Recognition of a PRD domain-containing protein by a nanobody

A surface that mixes charged, polar and oily side chains poses a double problem: a binder must cover the nonpolar groups while offering partners to the polar groups from which it displaces water. The largely helical site on this target, a PRD domain-containing protein from Pasteurellaceae, was such a surface. All structures and binding outcomes described here came from computed models of the complex, and none was measured.

Target sequence: MQRFEILYQAKMIDKPVLHLISQLRQQLLQSGIDCKMSQVEMLLTHLAMALMRIRQNNIETVGLDAQSMQEIQSSEVYPQLLAYHHNMLALIQAEFPDLVIPESENSYLIANWYSLSLIRADCFKPIVLS

Starting nanobody (VHH): QVQLQESGGGLVQAGGSLRLSCKASGITFRLYEMTWYRQAPGKERELVALIASNGVGKTVDSVKGRFTISRDNVQNTVYLEMNNLKPEDTAVYYCNANDSSKYLFYWGQGTQVTVSS

In silico complex, binder last:
């Protein structure tokens, strides 16, 4: 959390975003994702900054290219990636009930999950109970 | 091609000082958050210091008062000034550039810092 306290003190993020990041971080830890990983910190940073852009009406207007999105969607980790992504969207909706995530920004958030999956594929494959 | 080139590491006695540099190319440097991480043998990589794109820099508590992060947006370089070095500061120090507007981030190759007692 020190990274996000620094970003808050630097006025790059605000208190509601800091609170949401703390909640998501706890959920990731409960799901077995080590939140000390630098890749997890990058994902949380990109989310925090995306939320600030969206709330300030200063969005990325061009999303992830179609070929990159096709690669992500055809990945064997995509079902679990979407589960993490949807849980994140639920936290966002709880904190910001009226916020709409533009598809351009949504595509980059999905790319962040994919980037994490390249480092921790073990966390993105369903555990089959035998 | 994005490149981050760290320099300024080496061997120093406890109580000594070092200045690490990380020169970036292939990015719009002033828009990037720049970070120093370190990794000691057998330990996880850990945050040391961060400087936001607006120029506000901070360190983690364990190095507060001893380390200072700064940036030069003309030279596309981030610095870590390390004073009163201790043996526990021994690690490989990594530069990180984060495009906080999208999903990309980049790592340098690392520079070794060794603090002898």
């Amino acid at each position: 959390m020190q990274r996000f306290e620094i970003l808050y003190q630097a006025k790059m993020i605000d208190k509601p975003v800091l609170h949401l990041i703390s909640q998501l971080r706890q959920q990731l830890l409960q799901s077995g994702i080590d939140c000390k990983m630098s890749q997890v910190e990058m994902l949380l940073t990109h989310l925090a900054m995306a939320l600030m852009r969206i709330r300030q009406n200063n969005i990325e207007t061009v999303g992830l290219d179609a070929q990159s999105m096709q690669e992500i969607q055809s990945s064997e980790v995509y079902p679990q990636l979407l589960a993490y992504h949807h849980n994140m969207l639920a936290l966002i909706q709880a904190e910001f009930p009226d916020l709409v995530i533009p598809e351009s920004e949504n595509s980059y958030l999905i790319a962040n999950w994919y980037s994490l999956s390249l480092i921790r594929a073990d966390c993105f494959k369903p555990i089959v109970l035998s | 091609q994005v490149q981050l080139q760290e320099s300024g590491g080496g061997l120093v006695q406890a109580g000594g000082s070092l200045r690490l540099s990380c020169k970036a190319s292939g990015i719009t440097f002033r828009l990037y958050e720049m970070t120093w991480y370190r990794q000691a043998p057998g330990k996880e990589r850990e945050l040391v210091a961060l400087i936001a794109s607006n120029g506000v820099g901070k360190t983690v508590d364990s190095v507060k008062g001893r380390f200072t992060i700064s940036r030069d947006n003309v030279q596309n370089t981030v610095y870590l000034e390390m004073n009163n070095l201790k043996p526990e500061d021994t690690a490989v120090y990594y530069c990180n550039a984060n495009d906080s507007s999208k999903y990309l981030f980049y790592w340098g190759q690392g520079t070794q810092v060794t603090v002898s007692s």

Residues are numbered sequentially along each chain, without an antibody numbering scheme. In the starting model, the target's Arg3 formed a salt bridge with the binder's Glu33 and hydrogen bonds with its Thr35 and Tyr37. The binder's CDR2 loop covered the target's Ile6, Ala10 and Met12, while CDR3 reached across the target's Met42, His46, Arg53 and Tyr108. Each candidate was made from, and compared with, the best design so far, called the baseline.

1. With the mutation of threonine 35 to isoleucine in place, the target was predicted to be engaged far worse than by the baseline. This CDR1 threonine had formed a hydrogen bond with the target's Arg3. Isoleucine is bulkier and has no hydroxyl, so it may have suited the charged neighbour poorly, although the model was too uncertain to show its contacts. Threonine was retained.

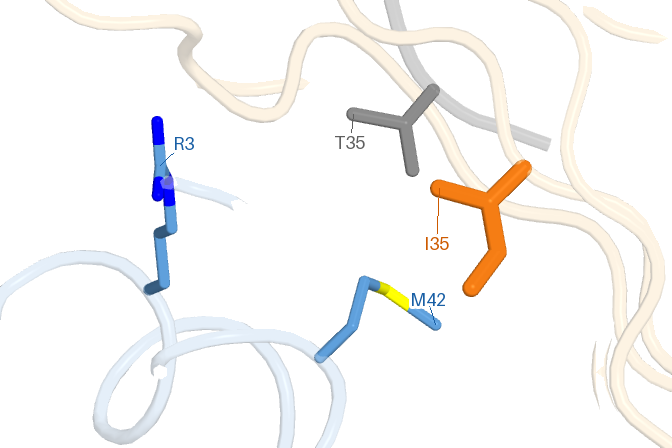
Threonine 35 to isoleucine, with the old side chain in gray, the new one in orange, and the target's Arg3 and Met42 in blue. These views use one predicted model apiece and draw its polar contacts as dashes; the description keeps to bonds found in a majority of the models.

2. The next candidate changed valine 56 to leucine in CDR2. Relative to the baseline, its predicted affinity was neither appreciably raised nor lowered. Both side chains rested against the target's Ala10, and the extra carbon of leucine found no new partner. The baseline stood.

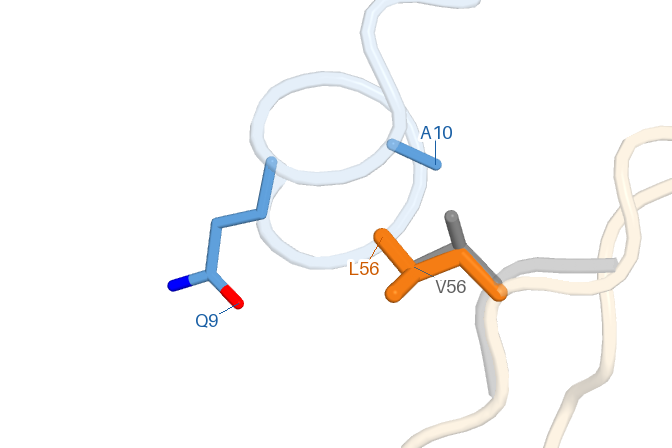
Valine 56 to leucine beside the target's Gln9 and Ala10.

3. When arginine 30 to serine in CDR1 and glycine 57 to alanine in CDR2 were introduced together, modelled binding weakened. Neither original residue had touched the target consistently, and the candidate could not be placed reliably, so contacts did not explain the loss. An effect on loop shape was possible, since glycine permits backbone angles that alanine disfavors, but either mutation could have been responsible. Both were dropped.

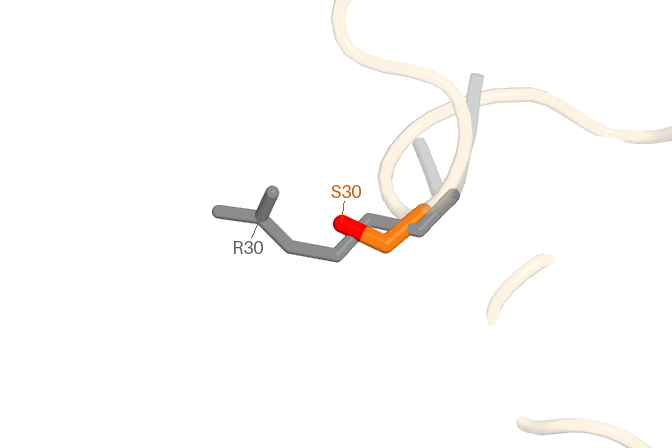
Arginine 30 to serine, with no target residue near enough to be drawn.

4. With tyrosine 32 changed to asparagine in CDR1, the target was predicted to be engaged better than by the baseline. Neither side chain made a lasting contact with the target, and the differences appeared in CDR3. The binder's Tyr103 gained packing against the target's His46 and Leu109 and a hydrogen bond to its Glu105. Meanwhile, the binder's Asn98 left the target's Met42, and the backbone at Asp99 and Ser101 lost hydrogen bonds to the target's His46 and Arg53, respectively. The smaller residue may have let CDR3 settle differently. Asn32 was carried forward.

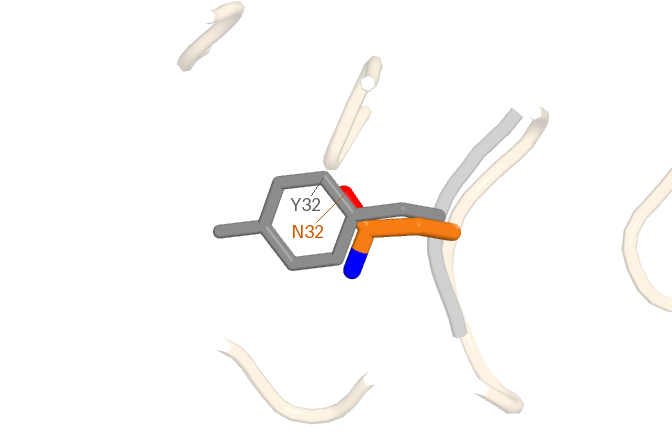
Tyrosine 32 to asparagine, with no target residue within drawing range.

5. This candidate combined lysine 58 to arginine in CDR2 with tyrosine 103 to tryptophan in CDR3. Its computed affinity fell far below that of the baseline. Lys58 had lain against the target's Ile6. Tyr103 had fitted among the target's His46, Tyr108 and Leu109, hydrogen bonding to Arg53 and Glu105. No dependable complex emerged for the candidate. The larger indole, which lacks the hydroxyl, may have disturbed this arrangement, but its effect could not be separated from that of arginine. Neither was kept.

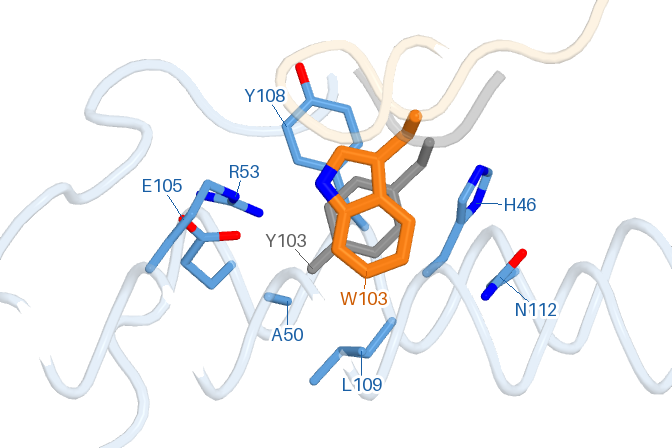
Tyrosine 103 to tryptophan among target residues including His46, Arg53, Glu105 and Tyr108.

6. When valine 56 was mutated to phenylalanine, predicted binding improved. The ring preserved the contact with the target's Ala10 and extended to its Gln9, which also gained a hydrogen bond from the binder's Lys58. Because leucine had made little difference here, the benefit probably came from the reach and broad face of the aromatic ring. Phe56 joined Asn32 in the baseline.

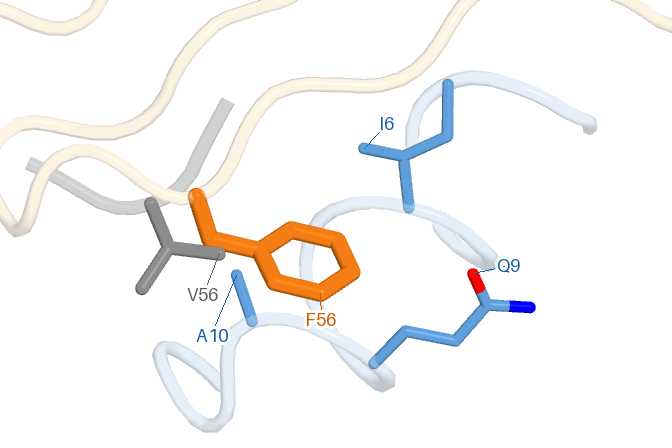
Valine 56 to phenylalanine beside the target's Ile6, Gln9 and Ala10.

7. With threonine 35 to isoleucine and tyrosine 103 to aspartate both in place, modelled engagement was far worse than with the baseline, and the binder's position was unresolved. Thr35 had by then only grazed the target's Arg3. Aspartate removed the ring that had contacted the target's His46, Ala50, Tyr108 and Leu109, and might have brought a negative charge near its Glu105. However, Ile35 had already been very costly alone, so the harm done by aspartate remained unknown. Both were discarded.

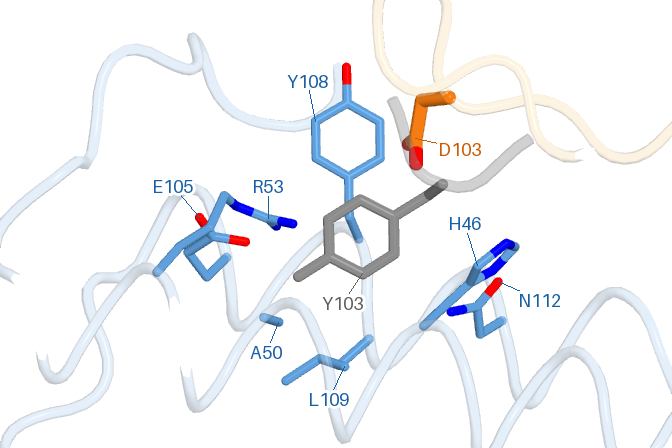
Tyrosine 103 to aspartate, laid onto the earlier design's pose, with target residues including His46, Arg53, Glu105 and Tyr108.

8. Serine 101 to alanine was paired with tyrosine 103 to histidine, both in CDR3. Relative to the baseline, predicted affinity was raised. Histidine gave up the contact with the target's Ala50 but still packed against His46, Tyr108 and Leu109, kept the hydrogen bonds to Arg53 and Glu105, and added another to Asn112. Its compact ring, able to donate and accept hydrogen bonds, plausibly suited this partly polar pocket. Ser101 had brushed the target's Arg53, and alanine lightly touched Glu60 as well. Neither mutation was tested alone, and both entered the baseline.

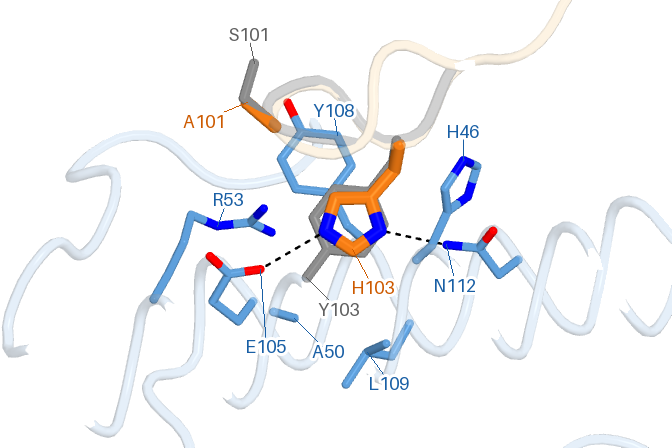
Tyrosine 103 to histidine and serine 101 to alanine, with target residues including His46, Arg53, Glu105 and Asn112.

9. When phenylalanine 56 was changed to threonine, computed binding weakened sharply. The ring had covered the target's Gln9 and Ala10, whereas the threonine variant gave no trustworthy binding geometry. A short, polar side chain was probably a poor match for a patch that had accepted valine and leucine and preferred phenylalanine. Phe56 stayed.

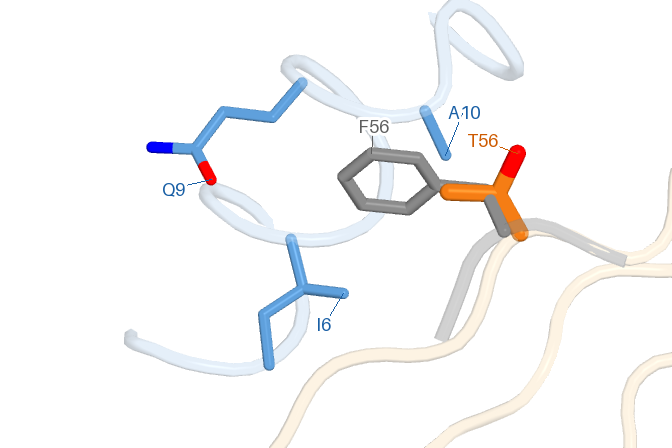
Phenylalanine 56 to threonine near the target's Ile6, Gln9 and Ala10.

10. With lysine 58 mutated to glutamate, the target was predicted to be engaged less well than by the baseline. Glutamate still touched the target's Ile6 but lost the packing and hydrogen bond to Gln9, suggesting that the long chain and terminal amine of lysine were useful there. Farther away, the binder's Tyr37 lost its hydrogen bond to the target's Glu41, and His103 and Phe105 parted from the target's Leu109 and Gln39, respectively. New packing of the binder's Phe105 and Trp107 against the target's Thr45 and Met42 apparently did not compensate. Lysine was retained.

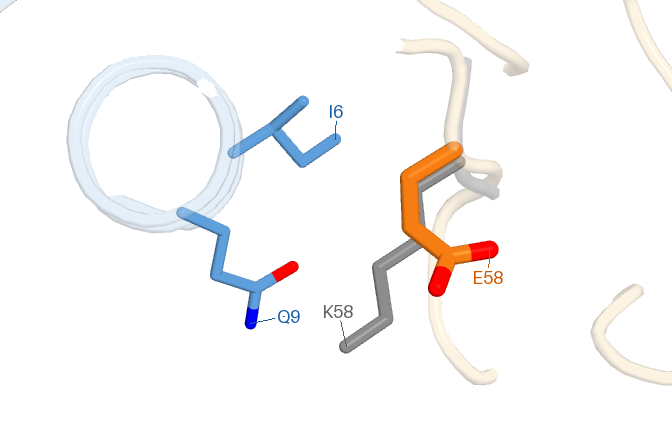
Lysine 58 to glutamate beside the target's Ile6 and Gln9.

11. Another candidate changed aspartate 99 to proline in CDR3. Its expected affinity was greatly lowered relative to the baseline. Aspartate had made only a glancing contact with the target's His46, and the new complex was too uncertain to interpret. Proline restricts the backbone and removes its amide hydrogen, but the loss of the aspartate side chain could equally have unsettled the loop. The mutation was rejected.

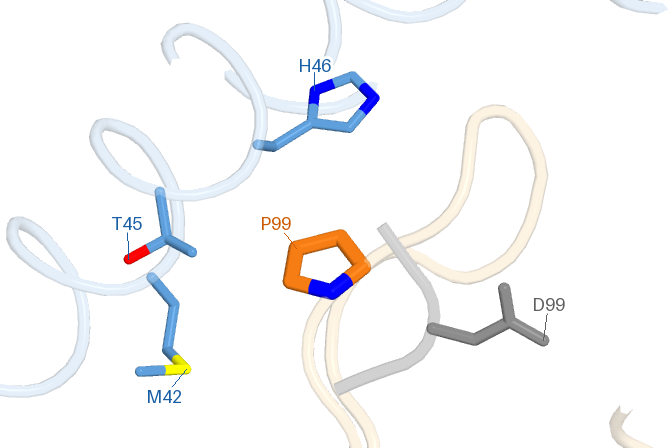
Aspartate 99 to proline near the target's Met42, Thr45 and His46.

12. When threonine 35 to phenylalanine and serine 100 to valine were introduced, predicted binding became much weaker, and no reliable placement was found. Thr35 had sat at the edge of contact with the target's Arg3, where a large ring might not have fitted. Ser100 in CDR3 had rested on the target's Met49 and hydrogen bonded through its backbone to Arg53, a geometry that branched valine might have strained. The two effects were not separated, and the baseline was unchanged.

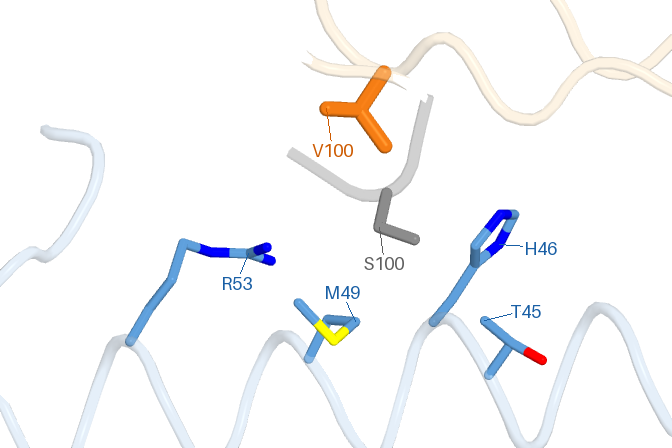
Serine 100 to valine, laid onto the earlier design's pose, with the target's Thr45, His46, Met49 and Arg53.

13. With aspartate 99 changed to threonine, modelled engagement of the target was far poorer than with the baseline. The marginal contact with the target's His46 disappeared, which was too small a change to explain the result. Since proline had also fared badly, aspartate itself may have helped to hold CDR3 in shape. Asp99 remained.

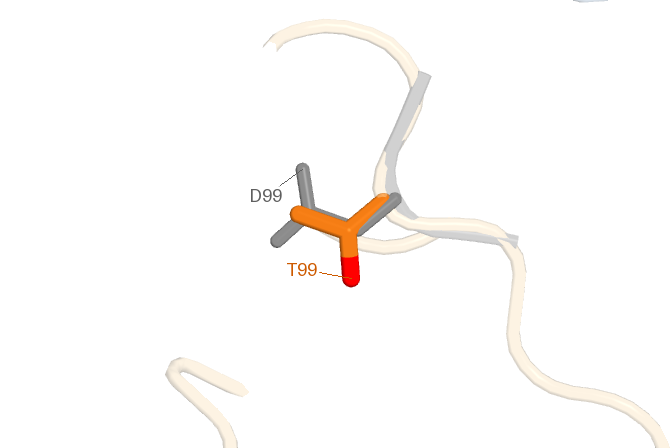
Aspartate 99 to threonine, with no target residue close enough to appear.

14. Asparagine 98 to aspartate was combined with leucine 104 to aspartate, both in CDR3. Predicted affinity dropped far below that of the baseline. Asp98 kept the hydrogen bond to the target's His46, which position 104 only skimmed before and after. Asp98 also formed a salt bridge with the target's Arg3, but the binder's Glu33 lost its own, and the framework's Glu44 came near the like charge of the target's Asp34. The added carboxylates may thus have cost hydration energy while merely exchanging one ion pair for another. Neither was tested alone or carried forward.

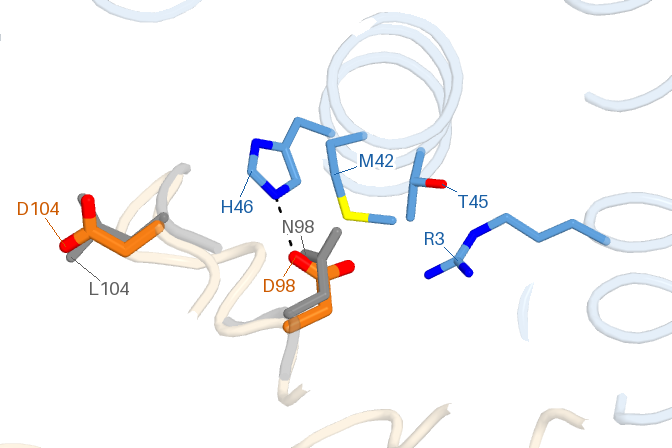
Asparagine 98 to aspartate and leucine 104 to aspartate, with the target's Arg3, Met42, Thr45 and His46.

15. When serine 100 to isoleucine and phenylalanine 105 to leucine were introduced into CDR3, computed binding weakened greatly. Serine had contacted the target's Met49 and, through its backbone, Arg53, while phenylalanine had lain across the target's Gln39 and Met42. The new contacts could not be established. Crowding at position 100, loss of the flat ring at 105, or both could have been responsible. The baseline was kept.

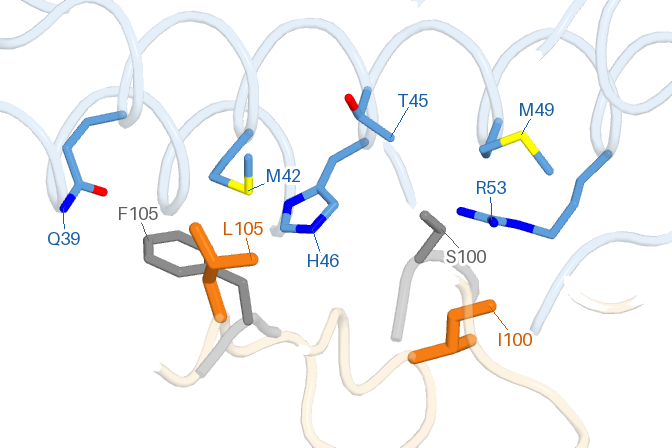
Phenylalanine 105 to leucine and serine 100 to isoleucine, laid onto the earlier design's pose, with target residues including Gln39, Met42, Met49 and Arg53.

The best design overall was candidate 8, which carried tyrosine 32 to asparagine, valine 56 to phenylalanine, serine 101 to alanine and tyrosine 103 to histidine. It was predicted to bind far better than the starting nanobody, and its interface was modelled with confidence.

Final sequence: QVQLQESGGGLVQAGGSLRLSCKASGITFRLNEMTWYRQAPGKERELVALIASNGFGKTVDSVKGRFTISRDNVQNTVYLEMNNLKPEDTAVYYCNANDSAKHLFYWGQGTQVTVSS

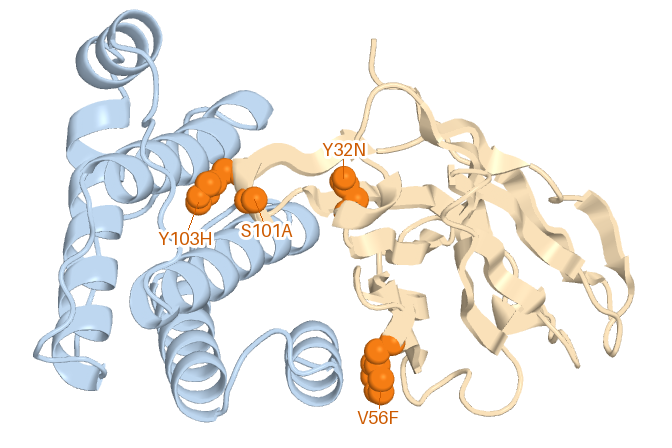
The whole final complex, with the target in pale blue, the binder in pale orange, and the side chains that differ from the start as orange spheres.

The predictions favored a binder that surrounded the target's Arg3 with an acid (Glu33), a hydroxyl (Tyr37) and nonpolar packing (Leu47 and Leu50). In CDR2, they favored an aromatic ring at position 56 over the target's Gln9 and Ala10, with lysine at 58 reaching Gln9. In CDR3, the preferred design had histidine at 103, accompanied by alanine at 101, packing against the target's His46, Tyr108 and Leu109 and hydrogen bonding to its Arg53, Glu105 and Asn112. The binder's Asn98, Ser100 and Phe105 met the target's His46, Met49 and Met42, respectively. Asparagine at 32 and aspartate at 99 were also favored despite little or no direct contact, perhaps through loop shape.

The single mutations to avoid, by these predictions, were isoleucine at 35, threonine at 56, glutamate at 58, and proline or threonine at 99. Phenylalanine at 35, branched residues at 100, tryptophan or aspartate at 103, leucine at 105 and added acids at 98 and 104 were tried only in paired mutations, so the case against each was less certain.